# Mutating a helical minibinder against bacterial ThiS

The target is the bacterial thiamine biosynthesis protein ThiS: MSESSSRSPESERRGEGAATAASALAVTINGERRVVDSGTTVTELLVQLGLGDRRVAVERNREVVPRAEHASTTLSDGDTLEVVGFVGGG

The starting design is a 92-residue minibinder: NNVLNLFRRFYRWFLRFKDLTKEVRIDFLVYFAKAQGVDEFEDTDEIVDAALPNFDKLVRRLEKHIKKYPPETQKDMREQFKIYKKMLKELR

In silico complex, binder last:
């Protein structure tokens, strides 16, 4: 029973935002709201921010995320992060 | 590593105070960014020796903030500074 004509309202139910909503997360970074893909790690976030190879401190939900854990720390919807990059004086 | 674990305990103690501002938390995180070492530092002594003057800078910045707390709380906070610095030196 594969009938093409019954697909005329096809994309309405399948193309709704449910799949899109499931694939995106809202996080707050340095006080600014940002949308990232589900499954984004701290490493990937830093690359997207242009900080991929810089000395940074990352705090996620009031917990420090050490550099060794950046690649294994996956963001969750509603996460609050502080990303502190430091170059130059102290 | 041991420098990281020491900082986590130190910072977590201060995070108990719900009135710490974002500016104060950033001061801690700036210190941590400088103190967590880089791959080319092989020696814990080198990491600690670099961290100590940066910790002294952190303490100076925090003094104006901790003065807003009651005297007993200030005493507890300064004791945490002393404990952290002593233990950091002991990692050498």
């Amino acid at each position: 029973m594969s009938e093409s004509s019954s697909r005329s309202p096809e994309s309405e139910r399948r193309g709704e935002g449910a799949a899109t909503a499931a694939s995106a997360l809202a996080v707050t970074i340095n006080g600014e709201r940002r949308v990232v893909d589900s499954g984004t790690t701290v490493t990937e976030l830093l690359v997207q921010l242009g900080l991929g190879d810089r000395r940074v401190a990352v705090e996620r939900n009031r917990e420090v995320v050490p550099r060794a854990e950046h690649a294994s720390t996956t963001l969750s919807d509603g996460d609050t992060l502080e990303v502190v990059g430091f170059v130059g004086g102290g | 590593n041991n420098v990281l674990n020491l900082f986590r305990r130190f910072y977590r103690w201060f995070l108990r105070f719900k009135d710490l501002t974002k500016e104060v938390r950033i001061d801690f995180l700036v210190y941590f960014a400088k103190a967590q070492g880089v791959d080319e530092f092989e020696d814990t002594d080198e990491i600690v020796d670099a961290a100590l003057p940066n910790f002294d800078k952190l303490v100076r910045r925090l003094e104006k903030h901790i003065k807003k707390y009651p005297p007993e709380t200030q005493k507890d906070m300064r004791e945490q500074f002393k404990i952290y610095k002593k233990m950091l030196k002991e990692l050498r």

The site on ThiS includes strand residues V56, A57, E59, E82 and V84, loop residues N30, R55, R62, E63, V64, P66 and F86, and helical residues R67 and E69. It mixes hydrophobic side chains with charges of both signs, and the binder met it with its first two helices. Every structure and binding outcome described here was computed, and none was measured. Each round mutated the best design so far and was compared with it.

## Round 1: R25->Q + K57->R

The binder's R25, in helix 2, formed a salt bridge with the target's E59 and lay against the target's R62 despite their like charges. The binder's K57, in helix 3, had no steady contact with ThiS.

The pair was predicted to diminish binding sharply, and the variant could not be placed reliably on the target. Losing the salt bridge seemed the likelier cause, though this round could not separate the mutations.

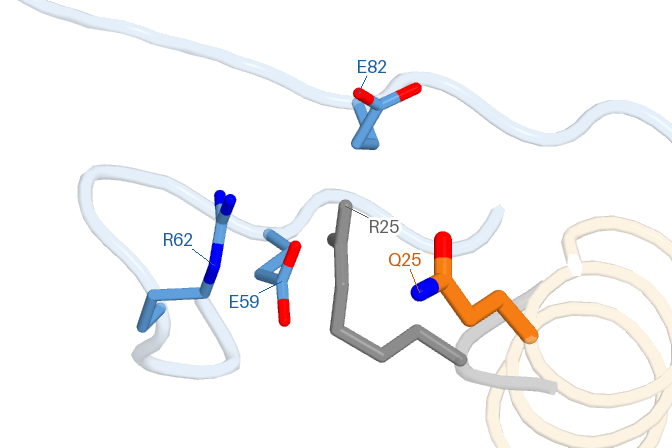
R25->Q overlaid on the earlier pose near E59, R62 and E82, with the old side chain gray, the new one orange and target residues blue. Only one of the repeated predictions is pictured each time, with dashes for its possible hydrogen bonds; a bond that most other predictions lack is treated as absent in the text.

## Round 2: F7->Y

In helix 1, the binder's F7 rested against the target's V64. Tyrosine keeps the ring and adds a hydroxyl.

Predicted affinity was far lower, with no dependable binding mode. The hydroxyl may have been crowded or buried without a hydrogen-bond partner, but the contacts did not settle this.

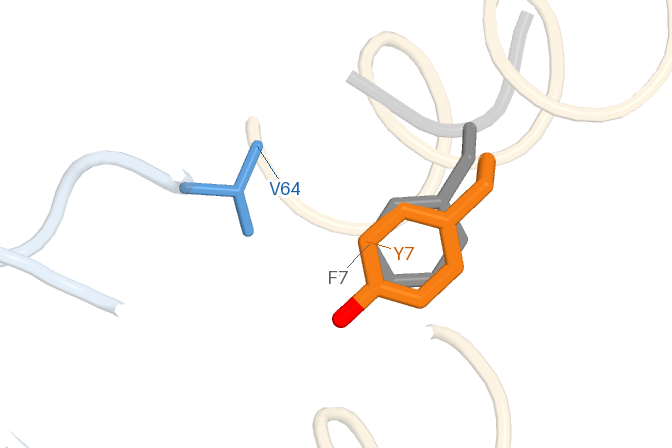
F7->Y beside the target's V64.

## Round 3: R25->Q

This time the binder's R25, the partner of the target's E59, was changed alone.

The mutation was predicted to be strongly deleterious, and the pose was again uncertain. It was therefore enough to account for round 1. Glutamine can hydrogen-bond, but it is shorter than arginine and uncharged, so it probably could not replace the ion pair.

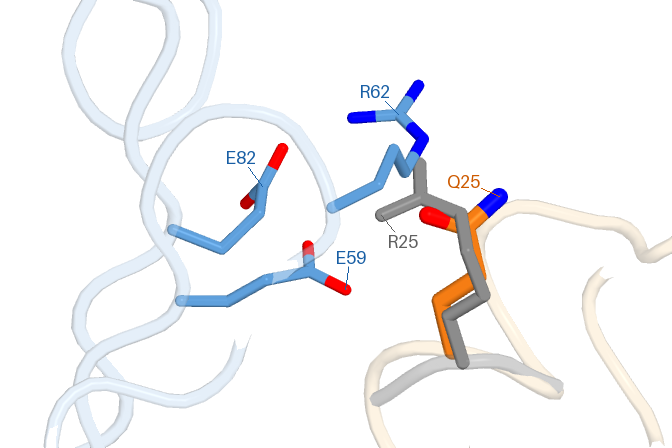
R25->Q overlaid on the earlier pose, with the target's E59, R62 and E82.

## Round 4: Y11->R + L29->G

The binder's Y11, in helix 1, hydrogen-bonded to the target's E59 and leaned on both E59 and V64. L29, in helix 2, touched the target's E59 and V84.

Together the mutations were expected to reduce affinity greatly, and no trustworthy complex emerged. Either could have been responsible: arginine lacks the aromatic ring, while glycine removes a hydrophobic side chain and tends to destabilize helices.

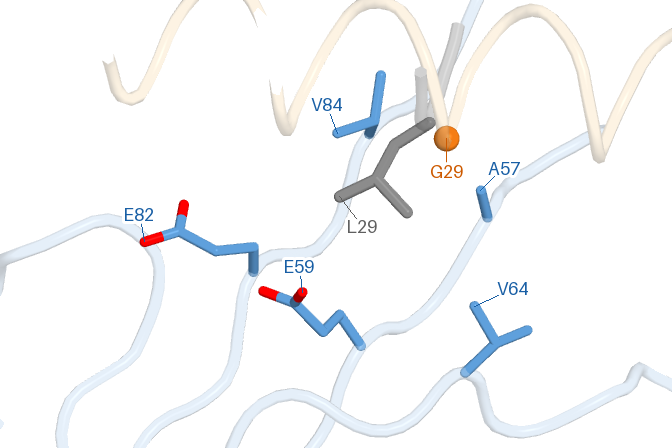
L29->G overlaid on the earlier pose, among the target's A57, E59, V64, E82 and V84.

## Round 5: L15->F + R25->A

The binder's L15, in helix 1, and R25 both lay against the target's R62, with R25 also pairing with E59.

Predicted affinity fell steeply, and the binder's placement was unresolved. Alanine cannot form the salt bridge, which may be explanation enough, so little could be learned about phenylalanine at position 15.

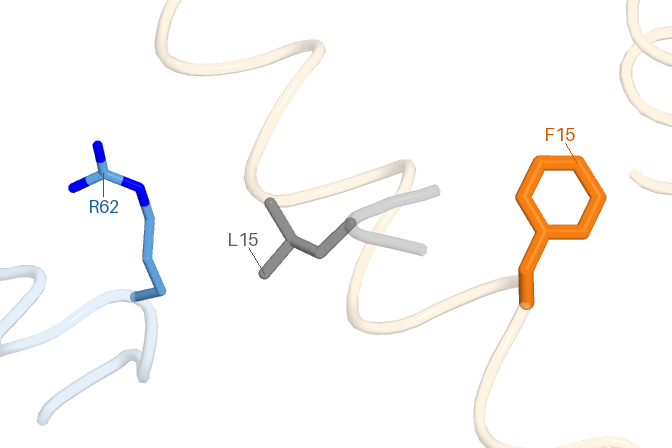
L15->F overlaid on the earlier pose, next to the target's R62.

## Round 6: R25->E

This mutation reversed the charge of the binder's R25, which sat between the target's acidic E59 and basic R62.

The reversal was predicted to diminish binding severely and gave no reliable pose. Glutamate might have paired with R62, but it would also repel E59. Complementing E59 apparently mattered more than relieving the repulsion between the arginines.

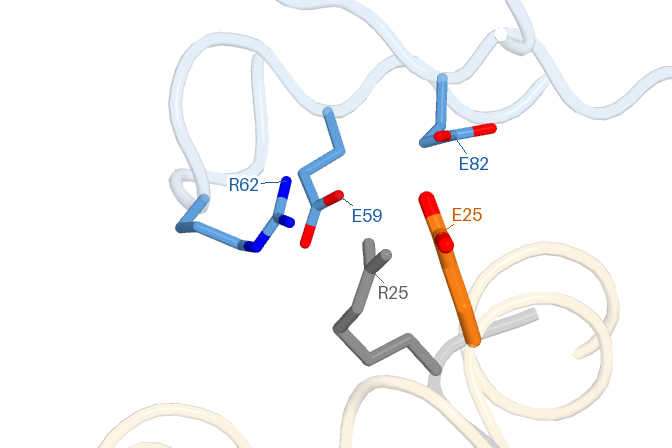
R25->E overlaid on the earlier pose, near the target's E59, R62 and E82.

## Round 7: K22->R

The binder's K22, in helix 2, made a salt bridge with the target's E82.

Arginine here was predicted to boost binding, and it was carried forward. R22 kept the salt bridge while also lying against the target's E82 and N30. Further along the helix, the binder's L29 gained contact with E82, and its V30 with V84. The broad, flat guanidinium group probably offered more contact surface than lysine's amine and helped seat the helix.

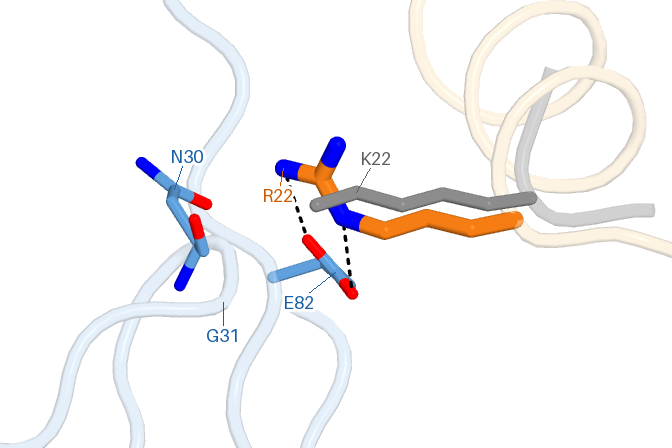
K22->R with the target's N30, G31 and E82.

## Round 8: R8->N + D39->Y

In helix 1, the binder's R8 lay against the target's P66 and formed a salt bridge with E69. D39, in a binder loop, made no lasting target contact.

This combination was predicted to be highly deleterious. N8 only grazed the target's V64, and Y39 found no steady partner. Asparagine's lack of reach and charge was the plausible cause, although neither mutation was tested alone.

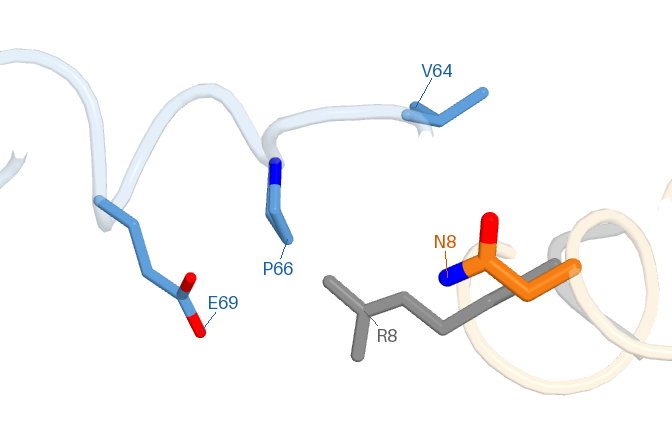
R8->N with the target's V64, P66 and E69.

## Round 9: A33->V + A35->L

Both positions are in the binder's helix 2. A33 touched the target's A57, whereas A35 had no steady contact.

Predicted affinity was higher, and both mutations joined R22 in the best design so far. V33 reached the target's R55, V56, A57, V84 and F86, while L35 stayed off the interface. The binder's L4 lost contact with P66, and its V30 with V84. Valine probably filled a largely hydrophobic hollow that alanine had left open, but leucine might have helped indirectly, and the credit belongs to the pair.

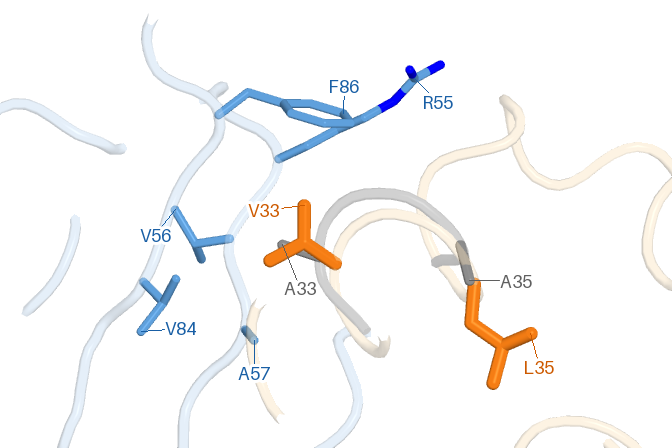
A33->V + A35->L with the target's R55, V56, A57, V84 and F86.

## Round 10: Y11->E

The binder's Y11 still hydrogen-bonded to the target's E59 and covered V64.

Glutamate was expected to reduce affinity drastically, and the complex could not be modelled with confidence. The mutation removed both the ring and the hydrogen-bond donor, and it likely put a negative charge beside E59.

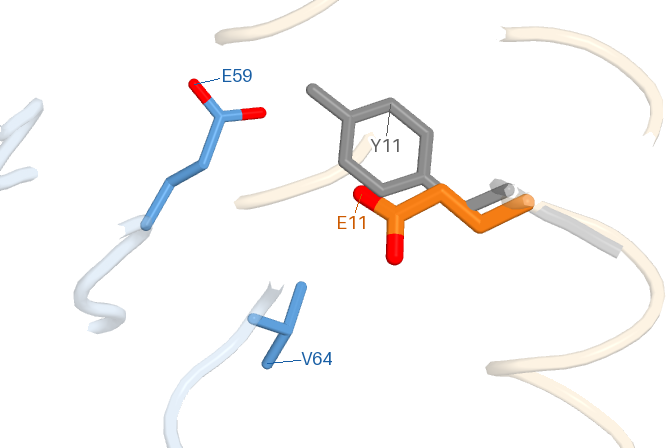
Y11->E with the target's E59 and V64.

## Round 11: R25->Y + V38->E

By now the binder's R25 formed salt bridges with both E59 and E82 on the target, besides touching R62. V38, in a binder loop, just brushed the target's R55.

The variant's predicted affinity was much lower. Y25 stayed against R62 but made neither salt bridge, and E38 had only a marginal contact with the target's R67. The share due to V38->E was unknown, but the result fitted a need for positive charge at position 25.

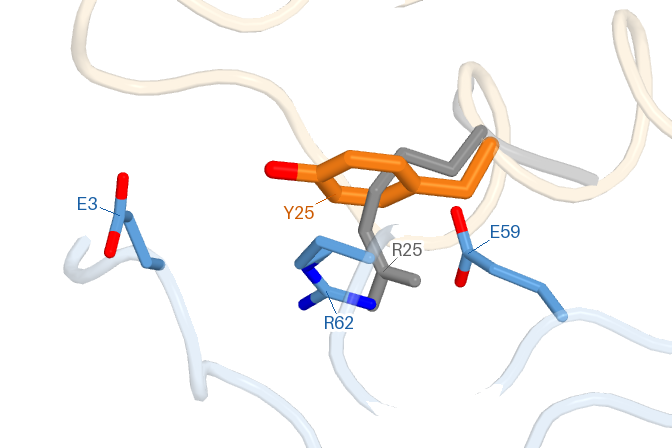
R25->Y near the target's E59 and R62, with the old binder overlaid on the new pose.

## Round 12: I26->N

The binder's I26, in helix 2, sat against the target's V84.

Asparagine was predicted to diminish binding. N26 still touched V84, but the binder's V33 no longer did. A polar amide may be a poorer neighbor for valine than isoleucine is, at least with the surrounding residues unchanged.

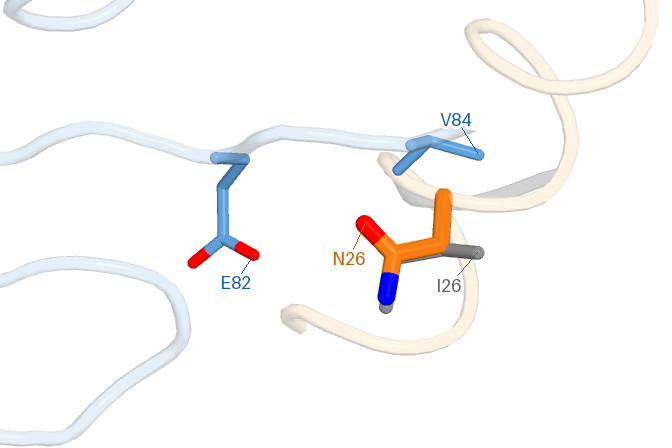
I26->N with the target's E82 and V84.

## Round 13: D39->W

The binder's loop residue D39 had no steady partner on ThiS.

Tryptophan was predicted to be neutral and was not kept. W39 reached the target's P66, and the binder's L4 regained its own contact there, so extra contacts did not guarantee a gain. Tolerance of a large ring here also pointed toward R8->N as the problem in round 8.

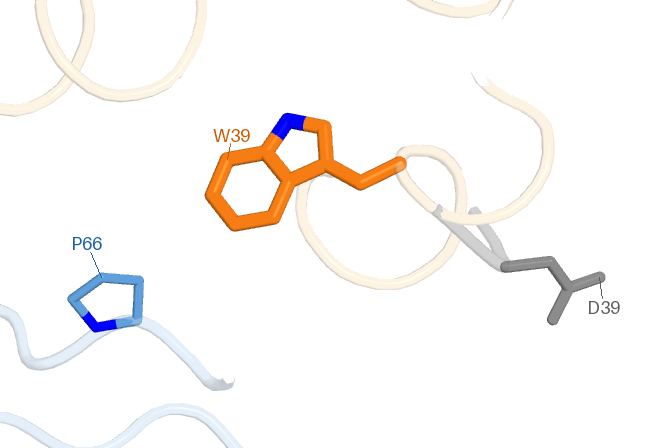
D39->W beside the target's P66, with the old binder overlaid on the new pose.

## Round 14: Y11->E + E72->A

The binder's Y11, which contacted the target's E59 and V64, was mutated along with E72, a helix 4 residue away from the interface.

The two were predicted to be very deleterious, leaving no credible pose. As Y11->E had done the same alone, removing an acidic residue elsewhere evidently offered no rescue.

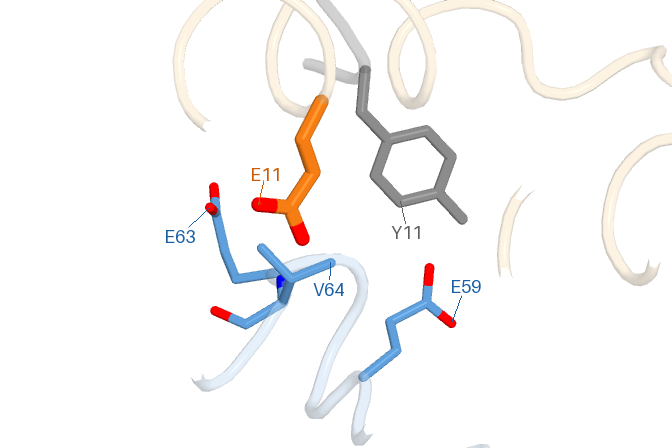
Y11->E overlaid on the earlier pose, with the target's E59, E63 and V64.

## Round 15: Y11->M

Here a flexible, hydrophobic side chain replaced the binder's Y11, whose hydroxyl bonded to the target's E59 and whose ring met V64.

Methionine was expected to reduce affinity by a wide margin. M11 kept the V64 contact but lost E59 entirely. Hydrophobicity alone thus seemed insufficient, and every replacement tried here lacked tyrosine's combination of a rigid ring and a hydroxyl.

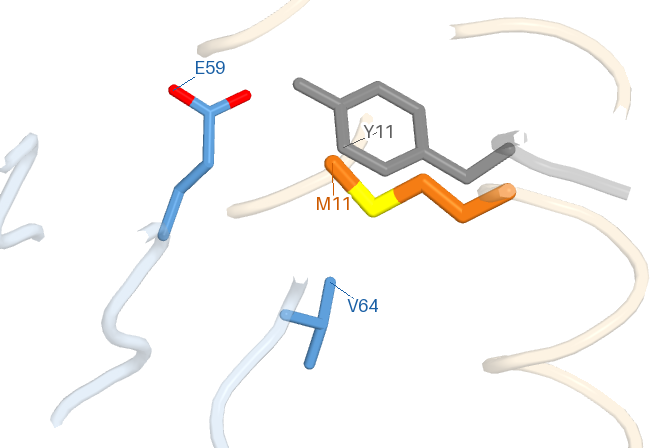
Y11->M with the target's E59 and V64.

## Round 16: L15->N + K34->A

The binder's L15 rested on the target's R62, and K34, in helix 2, lay along the target's F86.

Predicted affinity was about the same, so neither mutation was adopted. N15 stayed against R62 and added a hydrogen bond to it, while A34 lost touch with ThiS. Either both changes mattered little or their effects cancelled.

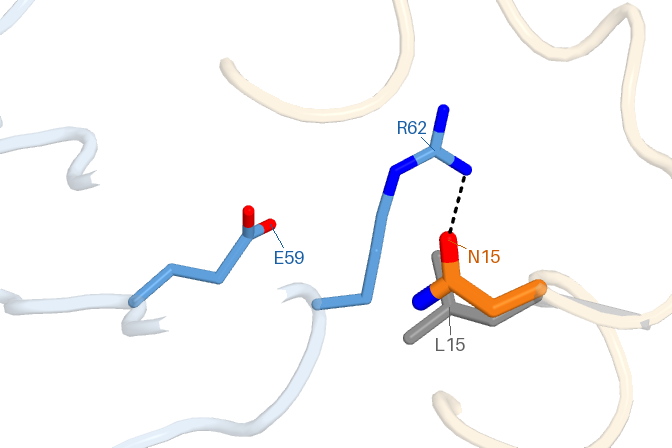
L15->N with the target's E59 and R62.

## Round 17: K34->A

The binder's K34, with its contact to the target's F86, was now changed alone.

The mutation was predicted to leave binding essentially unchanged and was not retained. A34 made no steady contact, so the lysine apparently contributed little, perhaps because the binder's V33 also met F86. This implied that L15->N had been roughly neutral in round 16.

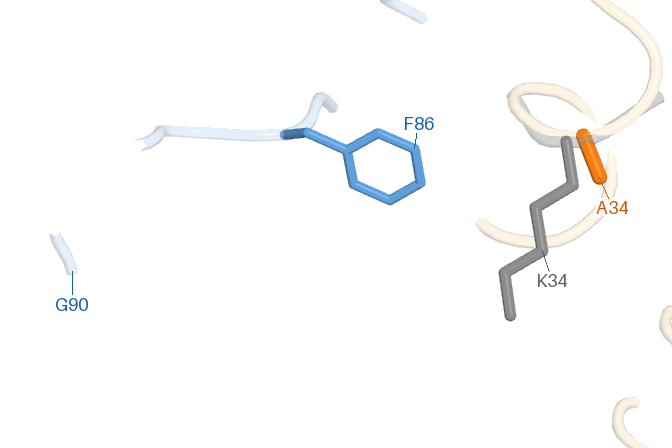
K34->A with the target's F86 and G90.

## Round 18: L15->N + I26->N

The binder's L15 touched the target's R62, and its I26 touched V84.

This pair was predicted to be neutral and was not carried forward. N15 lay against R62 and hydrogen-bonded to its backbone. N26 only skimmed the target's E82 and V84, and the binder's V33 again lost V84. The new hydrogen bond may have offset the cost seen in round 12, but that is uncertain, since L15->N showed no benefit in round 16.

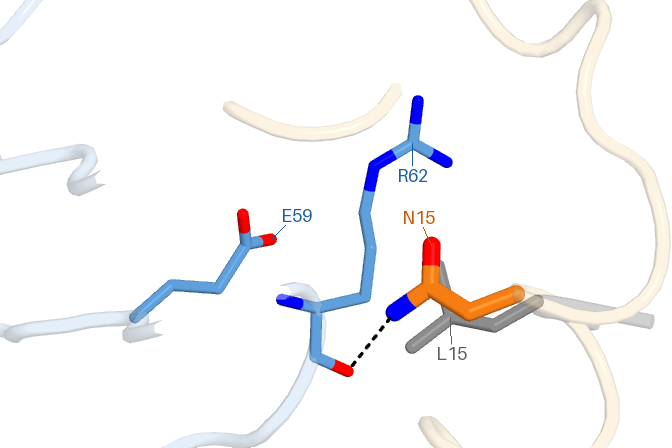
L15->N shown beside the target's E59 and R62.

## The resulting design

The best design overall came from round 9 and carried K22->R + A33->V + A35->L: NNVLNLFRRFYRWFLRFKDLTREVRIDFLVYFVKLQGVDEFEDTDEIVDAALPNFDKLVRRLEKHIKKYPPETQKDMREQFKIYKKMLKELR

Its predicted affinity was far higher than that of the starting design, and its interface was modelled with confidence. That interface also included a salt bridge from the binder's R12 to the target's E63, and hydrogen bonds from the binder's Q36 and G37 to the target's V56 backbone and R55, respectively. None of these binder positions was mutated.

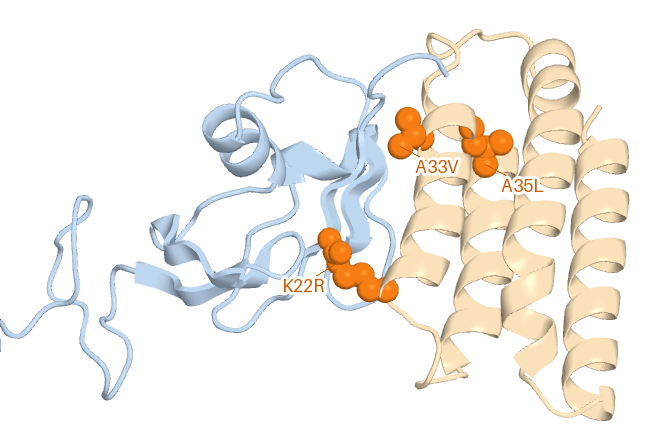
The final complex, with the target pale blue, the binder pale orange and side chains that differ from the start as orange spheres.

## What ThiS wants from a binder

Above all, the predictions favored satisfying the target's acidic residues. E59 was best served by the binder's Y11, which also covered V64, and by R25, which reached E82 as well. Arginine was preferred to lysine at binder position 22, opposite E82, and the long, positive R8 appeared worth keeping for E69.

On the hydrophobic surface, the predictions favored the binder's F7 near V64, I26 against V84, and V33, introduced with L35, among A57, V84 and F86. The binder's L29 also lay on this surface, though it was never tested alone. There was more freedom at binder positions 15, 34 and 39, where asparagine, alanine and tryptophan, respectively, were tolerated.

The predictions argued against removing or reversing the charge at binder position 25, even with the target's R62 nearby, against replacing Y11, and against adding a hydroxyl to F7. Above all, they disfavored leaving the target's E59 without its partners or facing it with another acid.